Q: What surface does this minibinder cover? The target is a DUF952 domain-containing protein from Sordariomycetidae, and the binder has 67 residues.

Target sequence: MTSPRPEFIYKITEDEPPSPIPEVYPPSELDQKDGFVHLSTATQIPKTASLFFTQTKKIYLLKLRVSALDPSKIKWDEVPGTNGGCPHLYGVFGRDQVVSVIGVKRGEGEGWEGVLLRECEGWLV

Starting binder: MRLTPEERRAIRVAKRGLDEYERRHGHEPSFKEFLELAARLARRYNIDLATFSYLGYLVYVYGWRRR

This is the structural model for those sequences.
Amino acid sequence: MTSPRPEFIYKITEDEPPSPIPEVYPPSELDQKDGFVHLSTATQIPKTASLFFTQTKKIYLLKLRVSALDPSKIKWDEVPGTNGGCPHLYGVFGRDQVVSVIGVKRGEGEGWEGVLLRECEGWLV
Amino acid sequence: MRLTPEERRAIRVAKRGLDEYERRHGHEPSFKEFLELAARLARRYNIDLATFSYLGYLVYVYGWRRR
Repeated sequence: MTSPRPEFIYKITEDEPPSPIPEVYPPSELDQKDGFVHLSTATQIPKTASLFFTQTKKIYLLKLRVSALDPSKIKWDEVPGTNGGCPHLYGVFGRDQVVSVIGVKRGEGEGWEGVLLRECEGWLV
Repeated sequence: MRLTPEERRAIRVAKRGLDEYERRHGHEPSFKEFLELAARLARRYNIDLATFSYLGYLVYVYGWRRR
């Protein structure tokens, strides 16, 4: 049996998401070019933030319910070094799929892993 | 969080490889083209494939273009 699919997957951004979340969330340039939305699992978020969001004091996470996505459009594409692949959505998501949004702040010199563990306990599942 | 020496090297190699790819081809690699590039770079620079492919993927998505 392969690893079970998570109940939630996430979009991480530096920019504050539109509020309220629109029916169709705007794809990034890379998402448009690749033809799918790049998403992350809960376990991928701390490392992603720690490595690539080091120049910001605030990030935003959009929590998407996987069961609200079209199952024919969510793929778990293989990348060596991942457990179960990377979630790629070959379609759009928006208000109907986003169940929660959190803004997370860190202090000067704080790493994202500790902040996320503290501030998103129970939320980032 | 501090990068390990291996992680720092992987990120540096990935950024350089992506820049060279774009210079040579006139466009960014697609996801599949990136995976092929990552395999070649990991072999060329003797970096663990699993470590490099995942960190390189994160560079491809989040770190390379600053956009």

A: It covers a hydrophobic patch around target Leu51 and Phe52, a stretch carrying Leu30, Lys33 and Asp34, the rings of Phe36, His38 and His88, and a loop from Val79 to Thr82. The structures and binding effects discussed here are all computed, and only experiments could confirm them. Each variant is compared with the incumbent, the best design so far.

Q: What does Y54H do in the binder's third helix?

A: It is predicted to be neutral. Binder Tyr54 rests against target Thr82. Histidine keeps that contact and adds hydrogen bonds to the backbone of target Pro80 and Gly81, while binder Glu28 loses its backbone bond to target Lys33. The exchange brings no net gain, so the starting design stays.

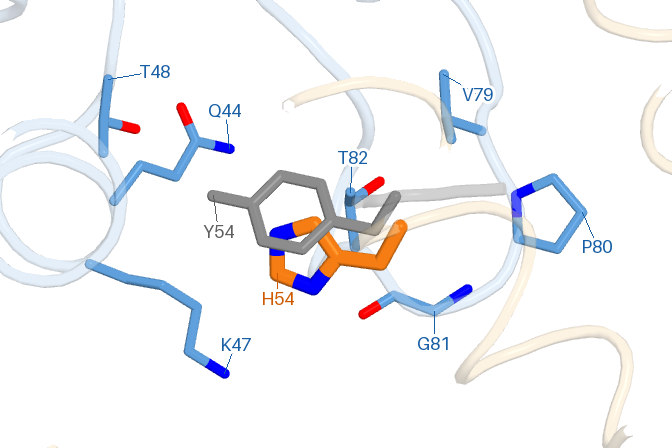
Y54H beside target Pro80, Gly81 and Thr82, with the old side chain gray, the new one orange and target residues blue. In every panel, a dashed line is a polar contact in that particular model; the discussion ignores those that don't recur across predictions.

Q: And L55Y with L58V, in the same helix?

A: The pair is disfavored by the calculation. Binder Leu58 lies against target Phe52, whereas Leu55 only grazes that target helix. The variant cannot be placed reliably, so its contacts are unknown, and this result alone cannot separate the replacements.

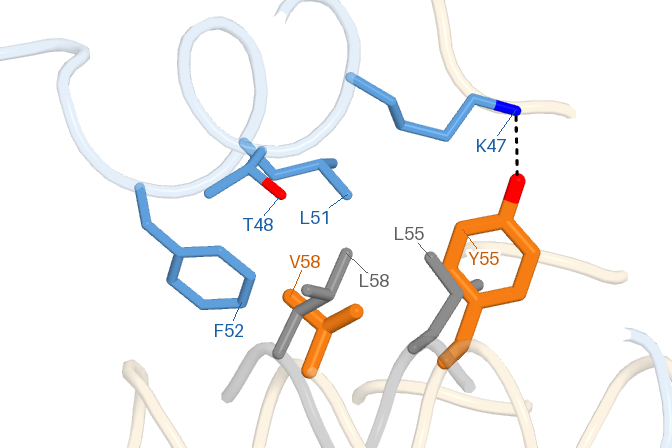
L55Y and L58V near target Lys47, Leu51 and Phe52.

Q: How about E7V, L35K and L58F, one in each helix?

A: Computed binding goes down sharply, with no dependable bound structure. Valine cannot make binder Glu7's salt bridge to target Lys47, Lys35 brings a charge to the interface's edge, and Phe58 might crowd target Phe52. Any of these could contribute.

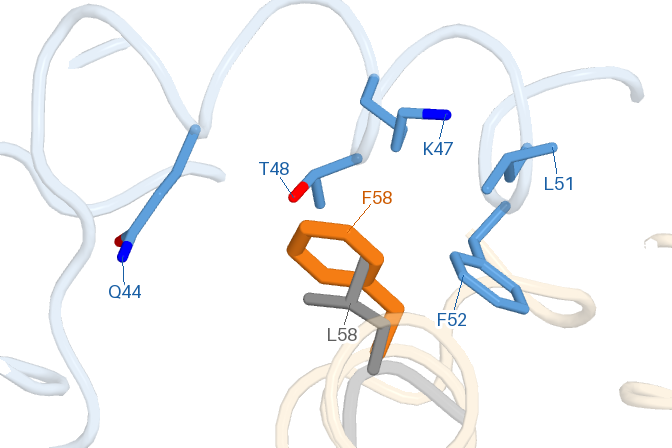
L58F near target Thr48, Leu51 and Phe52, with the variant laid onto the earlier design's pose.

Q: What happens with F31Q, in the second helix?

A: It is predicted to be deleterious. Binder Phe31 nestles among target Phe36, Asp77, Val79 and His88, and its backbone bonds to Asp34. The glutamine variant's placement is uncertain, but a flexible polar amide is probably a poor substitute for a broad nonpolar ring.

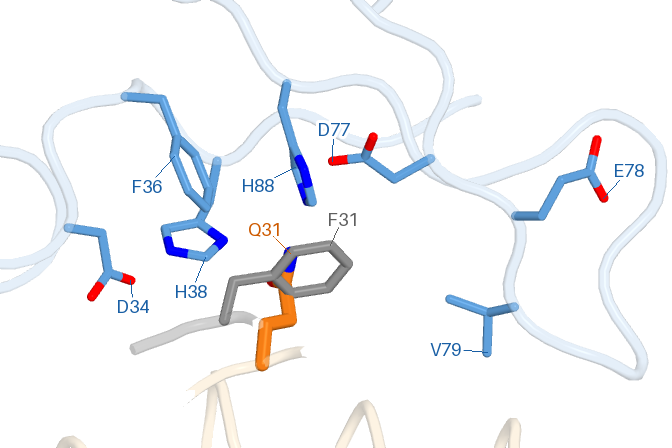
F31Q among target Asp34, Phe36, Val79 and His88.

Q: Does reversing a loop charge with E28R matter?

A: Computed binding is about unchanged. Binder Glu28 contacts target Lys33, whereas arginine turns to target Leu30 and forms a salt bridge with Asp34. Backbone hydrogen bonds from binder Pro29 and Phe31 disappear, which may offset the new bridge.

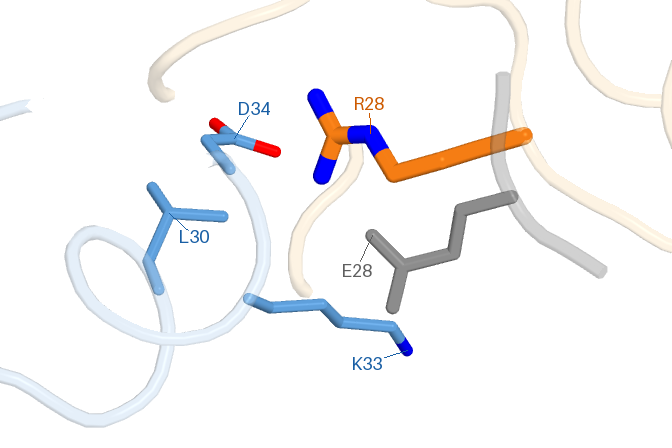
E28R beside target Leu30, Lys33 and Asp34.

Q: What of L49I and V59D, in the third helix?

A: They come out level in the prediction. Binder Ile49 meets target Pro80, which leucine hardly reaches, and binder Asp59 lies against target Phe52 as valine does. Tolerance of a charge suggests that position 59 is partly exposed to water.

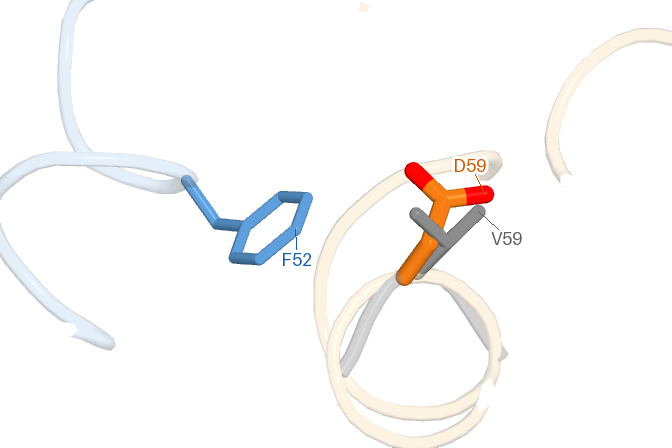
V59D next to target Phe52.

Q: How does L58V fare alone?

A: It comes out behind in the prediction, without a trustworthy pose. Valine is shorter than leucine and less suited to a helix, so it may fail to reach target Phe52. This replacement could thus explain the earlier setback without any contribution from L55Y.

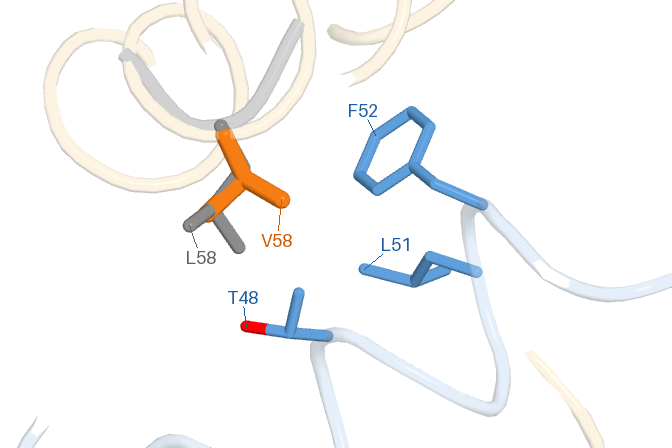
L58V near target Thr48, Leu51 and Phe52.

Q: And Y60D, further along that helix?

A: The modelled interface deteriorates severely. Binder Tyr60 touches target Leu30 and hydrogen-bonds to Asp34. No reliable complex emerges for the variant, but aspartate would remove the ring and set a negative charge near another, making repulsion a plausible cause.

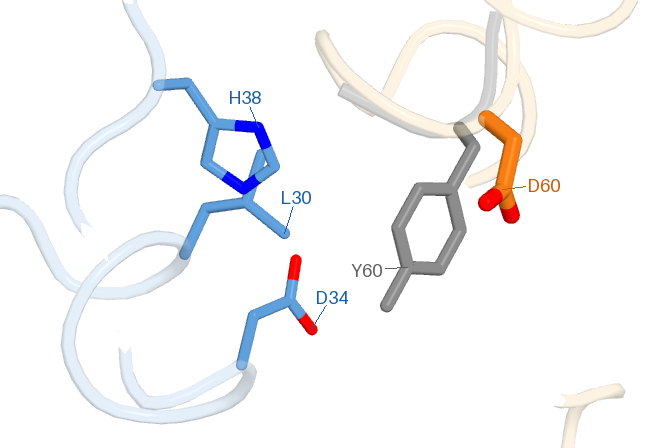
Y60D beside target Leu30, Asp34 and His38.

Q: What follows from S30F in the loop and Y62F in the third helix?

A: Together they are predicted to be neutral. Binder Ser30 only skims the target, and Phe30 finds no lasting partner. Binder Phe62 loses tyrosine's hydrogen bond to target Ser40 but still sits among Ile12, Thr48, Phe52 and Phe53, so the ring appears to matter more than its hydroxyl.

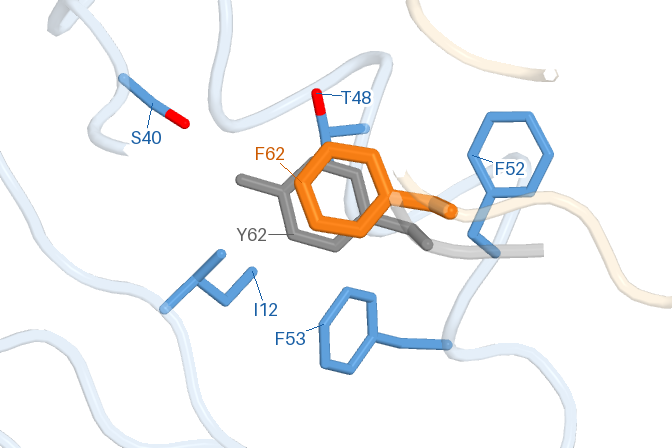
Y62F among target Ile12, Ser40, Thr48, Phe52 and Phe53.

Q: What about A50P, which puts proline in the third helix?

A: The calculation has no real preference. Either residue merely brushes target Pro80 and Gly81. Proline often disrupts helices, but this position is near the helix's beginning, where it is usually easier to accommodate.

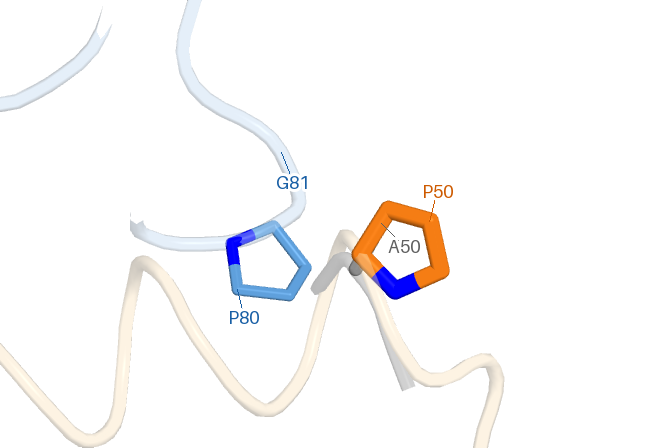
A50P near target Pro80 and Gly81.

Q: How does F31H compare?

A: Computed binding goes down, and the variant has no well-defined pose. Histidine is aromatic, but smaller and more polar than phenylalanine. The site formed by target Phe36, Val79 and His88 seems to need hydrophobic surface as well as a flat shape.

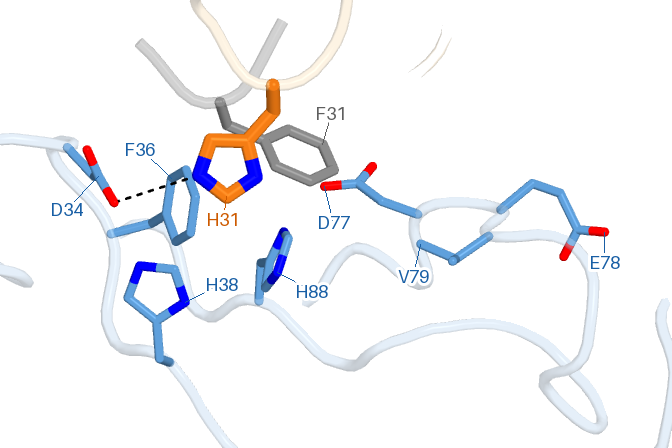
F31H among target Phe36, Val79 and His88.

Q: What do S30D, Y54H and V59F do together?

A: The modelled interface improves, and this variant becomes the incumbent. Binder His54 again bonds to the backbone of target Pro80 and Gly81, Phe59 offers target Phe52 a larger surface than valine, and Asp30 has no stable contact. Binder Glu28 gains a salt bridge to target Lys33, although backbone bonds to target Lys33 and Asp34 are lost. Y54H alone is neutral in the prediction, so the gain may come from the other replacements or from the combination.

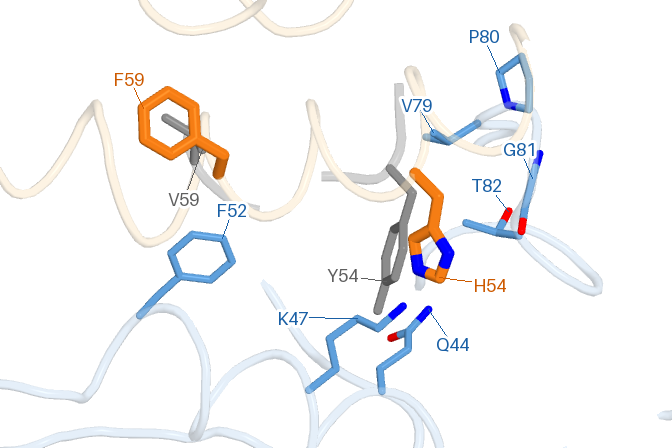
Y54H and V59F with target Phe52, Pro80, Gly81 and Thr82.

Q: On that background, what about E28T and S53F?

A: They come out far ahead in the prediction, and both are carried forward. Binder Thr28 trades the salt bridge for backbone and side-chain hydrogen bonds to target Lys33. In the third helix, Phe53 replaces serine against target Pro80, and aromatic rings often stack well on proline. Binder Phe31 also regains its backbone bond to target Asp34, while binder His54 loses its bond to Pro80. Neither replacement appears alone, so the credit cannot be divided.

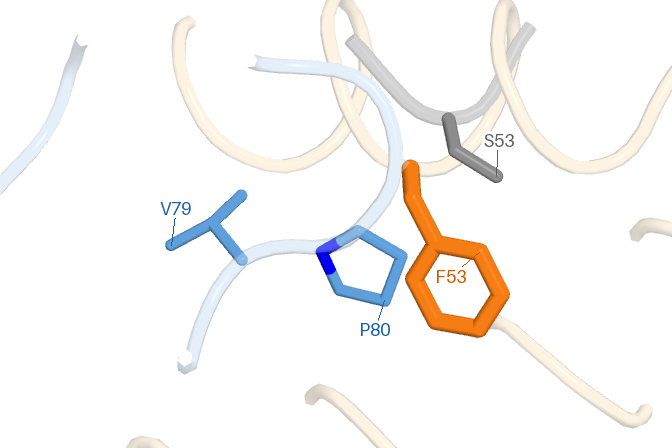
S53F beside target Val79 and Pro80.

Q: What is the effect of Y60R?

A: It is predicted to be beneficial and joins the incumbent. Binder Arg60 gives up tyrosine's contact with target Leu30 and forms a salt bridge with Asp34, while binder His54 engages target Gly81. With aspartate strongly disfavored at position 60 and arginine favored, charge complementarity is a consistent explanation.

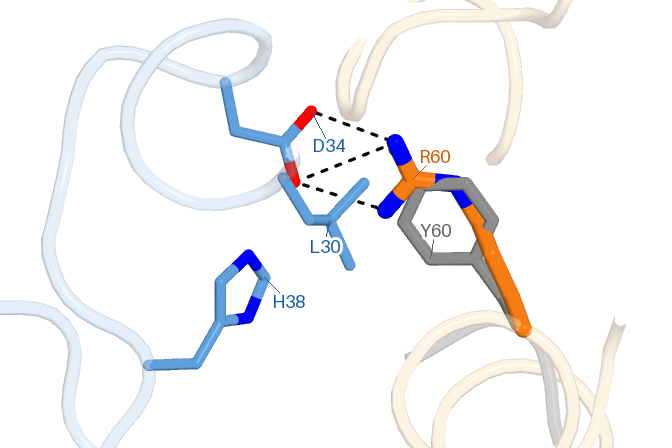
Y60R beside target Leu30, Asp34 and His38.

Q: And M1R, F31Q and Y57M?

A: The calculation strongly disfavors them and yields no credible pose. In the incumbent, Met1 touches target Lys47, Leu51 and Glu113, and Tyr57 hydrogen-bonds to target His38 and His88. Methionine lacks that tyrosine's hydroxyl, and F31Q is already disfavored alone, so several contacts may be failing at once.

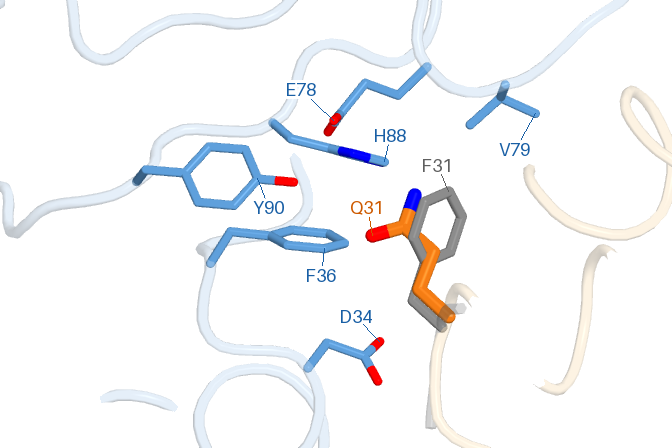
F31Q near target Phe36, Val79 and His88, with the variant superimposed on the earlier design's pose.

Q: What does H54Q change?

A: The modelled interface holds about steady, and histidine stays. Binder Gln54 hydrogen-bonds to target Lys47 instead of Gln44, keeping the bond to Gly81's backbone and the contact with Thr82. Either polar side chain seems able to serve this loop.

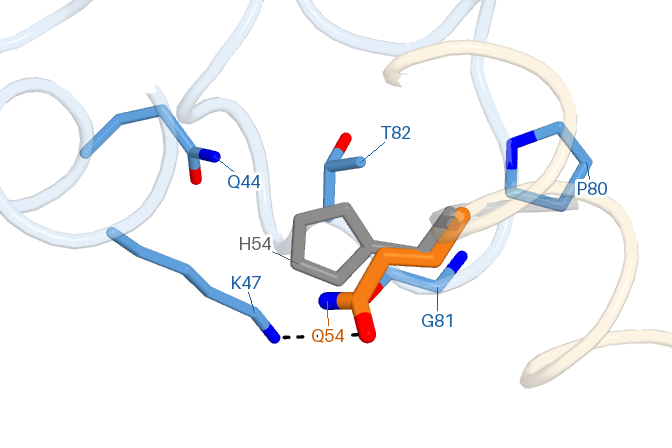
H54Q among target Gln44, Lys47, Gly81 and Thr82.

Q: How about A50K?

A: It is predicted to be neutral and is not kept. Binder Lys50 reaches target Gly81, which alanine scarcely meets, while binder Met1 loses contact with target Lys47. Together with the proline result, this suggests a permissive position at the rim.

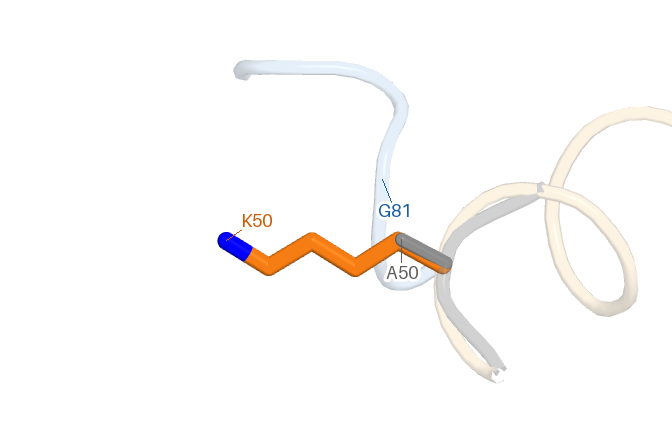
A50K next to target Gly81.

Q: What happens when P29W accompanies F31H?

A: The variant falls far behind in the prediction, and its binding geometry is unresolved. Histidine presumably fits poorly against target Phe36 and Val79, as before. Binder Pro29 has little contact with the target but may shape the loop leading to Phe31, though its own effect is not isolated.

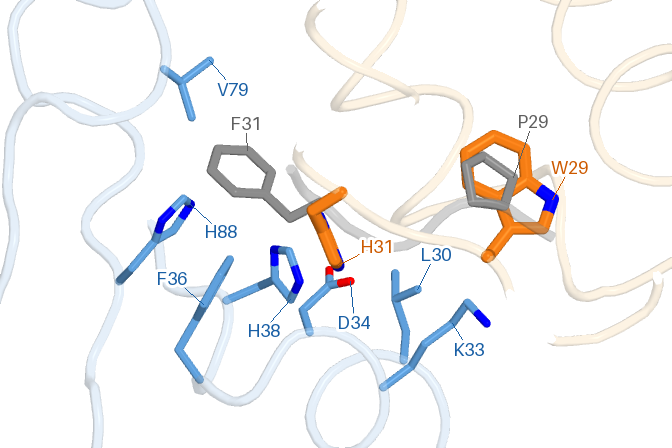
P29W and F31H near target Lys33, Asp34, Phe36 and His88, with the variant laid onto the earlier design's pose.

Q: And F31L?

A: The modelled interface deteriorates. Binder Leu31 still touches target Phe36 but loses phenylalanine's contacts with Asp34, Glu78, Val79 and His88, and binder Met1 also disengages. Hydrophobicity alone appears insufficient: glutamine, histidine and leucine all point to a need for a large, flat, nonpolar side chain.

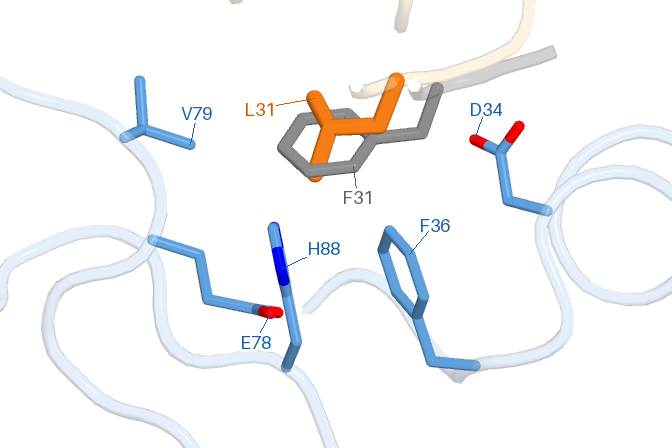
F31L among target Asp34, Phe36, Glu78, Val79 and His88.

Q: Which design is best overall?

A: The incumbent carrying E28T, S30D, S53F, Y54H, V59F and Y60R. It comes out far ahead of the start in the prediction, and its interface is modelled with confidence.

Final binder: MRLTPEERRAIRVAKRGLDEYERRHGHTPDFKEFLELAARLARRYNIDLATFFHLGYLFRVYGWRRR

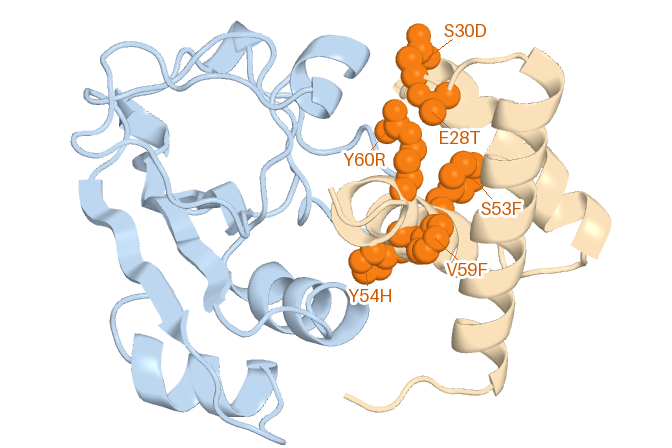
The whole final complex, with the target pale blue, the binder pale orange and side chains that differ from the start as orange spheres.

Q: So what does this target want from a binder?

A: The predictions favor phenylalanine at binder position 31, against target Phe36, Val79 and His88, leucine at 58 against target Phe52, and arginine at 60 opposite target Asp34. Single replacements support each of these. They also favor threonine at 28 by target Lys33 together with phenylalanine at 53 on target Pro80, though only as a tested pair.

The modelled interface further rests on binder Tyr57, which bonds to target His38 and His88, and on an aromatic ring at 62, whose hydroxyl seems dispensable. Binder positions 30, 50, 54 and 59 look more forgiving, although Asp30, His54 and Phe59 are favored as a group.

The calculations argue against a smaller or more polar residue at 31, shortening Leu58 to valine, and a negative charge at 60. They favor keeping the nonpolar contacts well filled and matching the polar residues around them to the target's charges and hydrogen-bonding groups.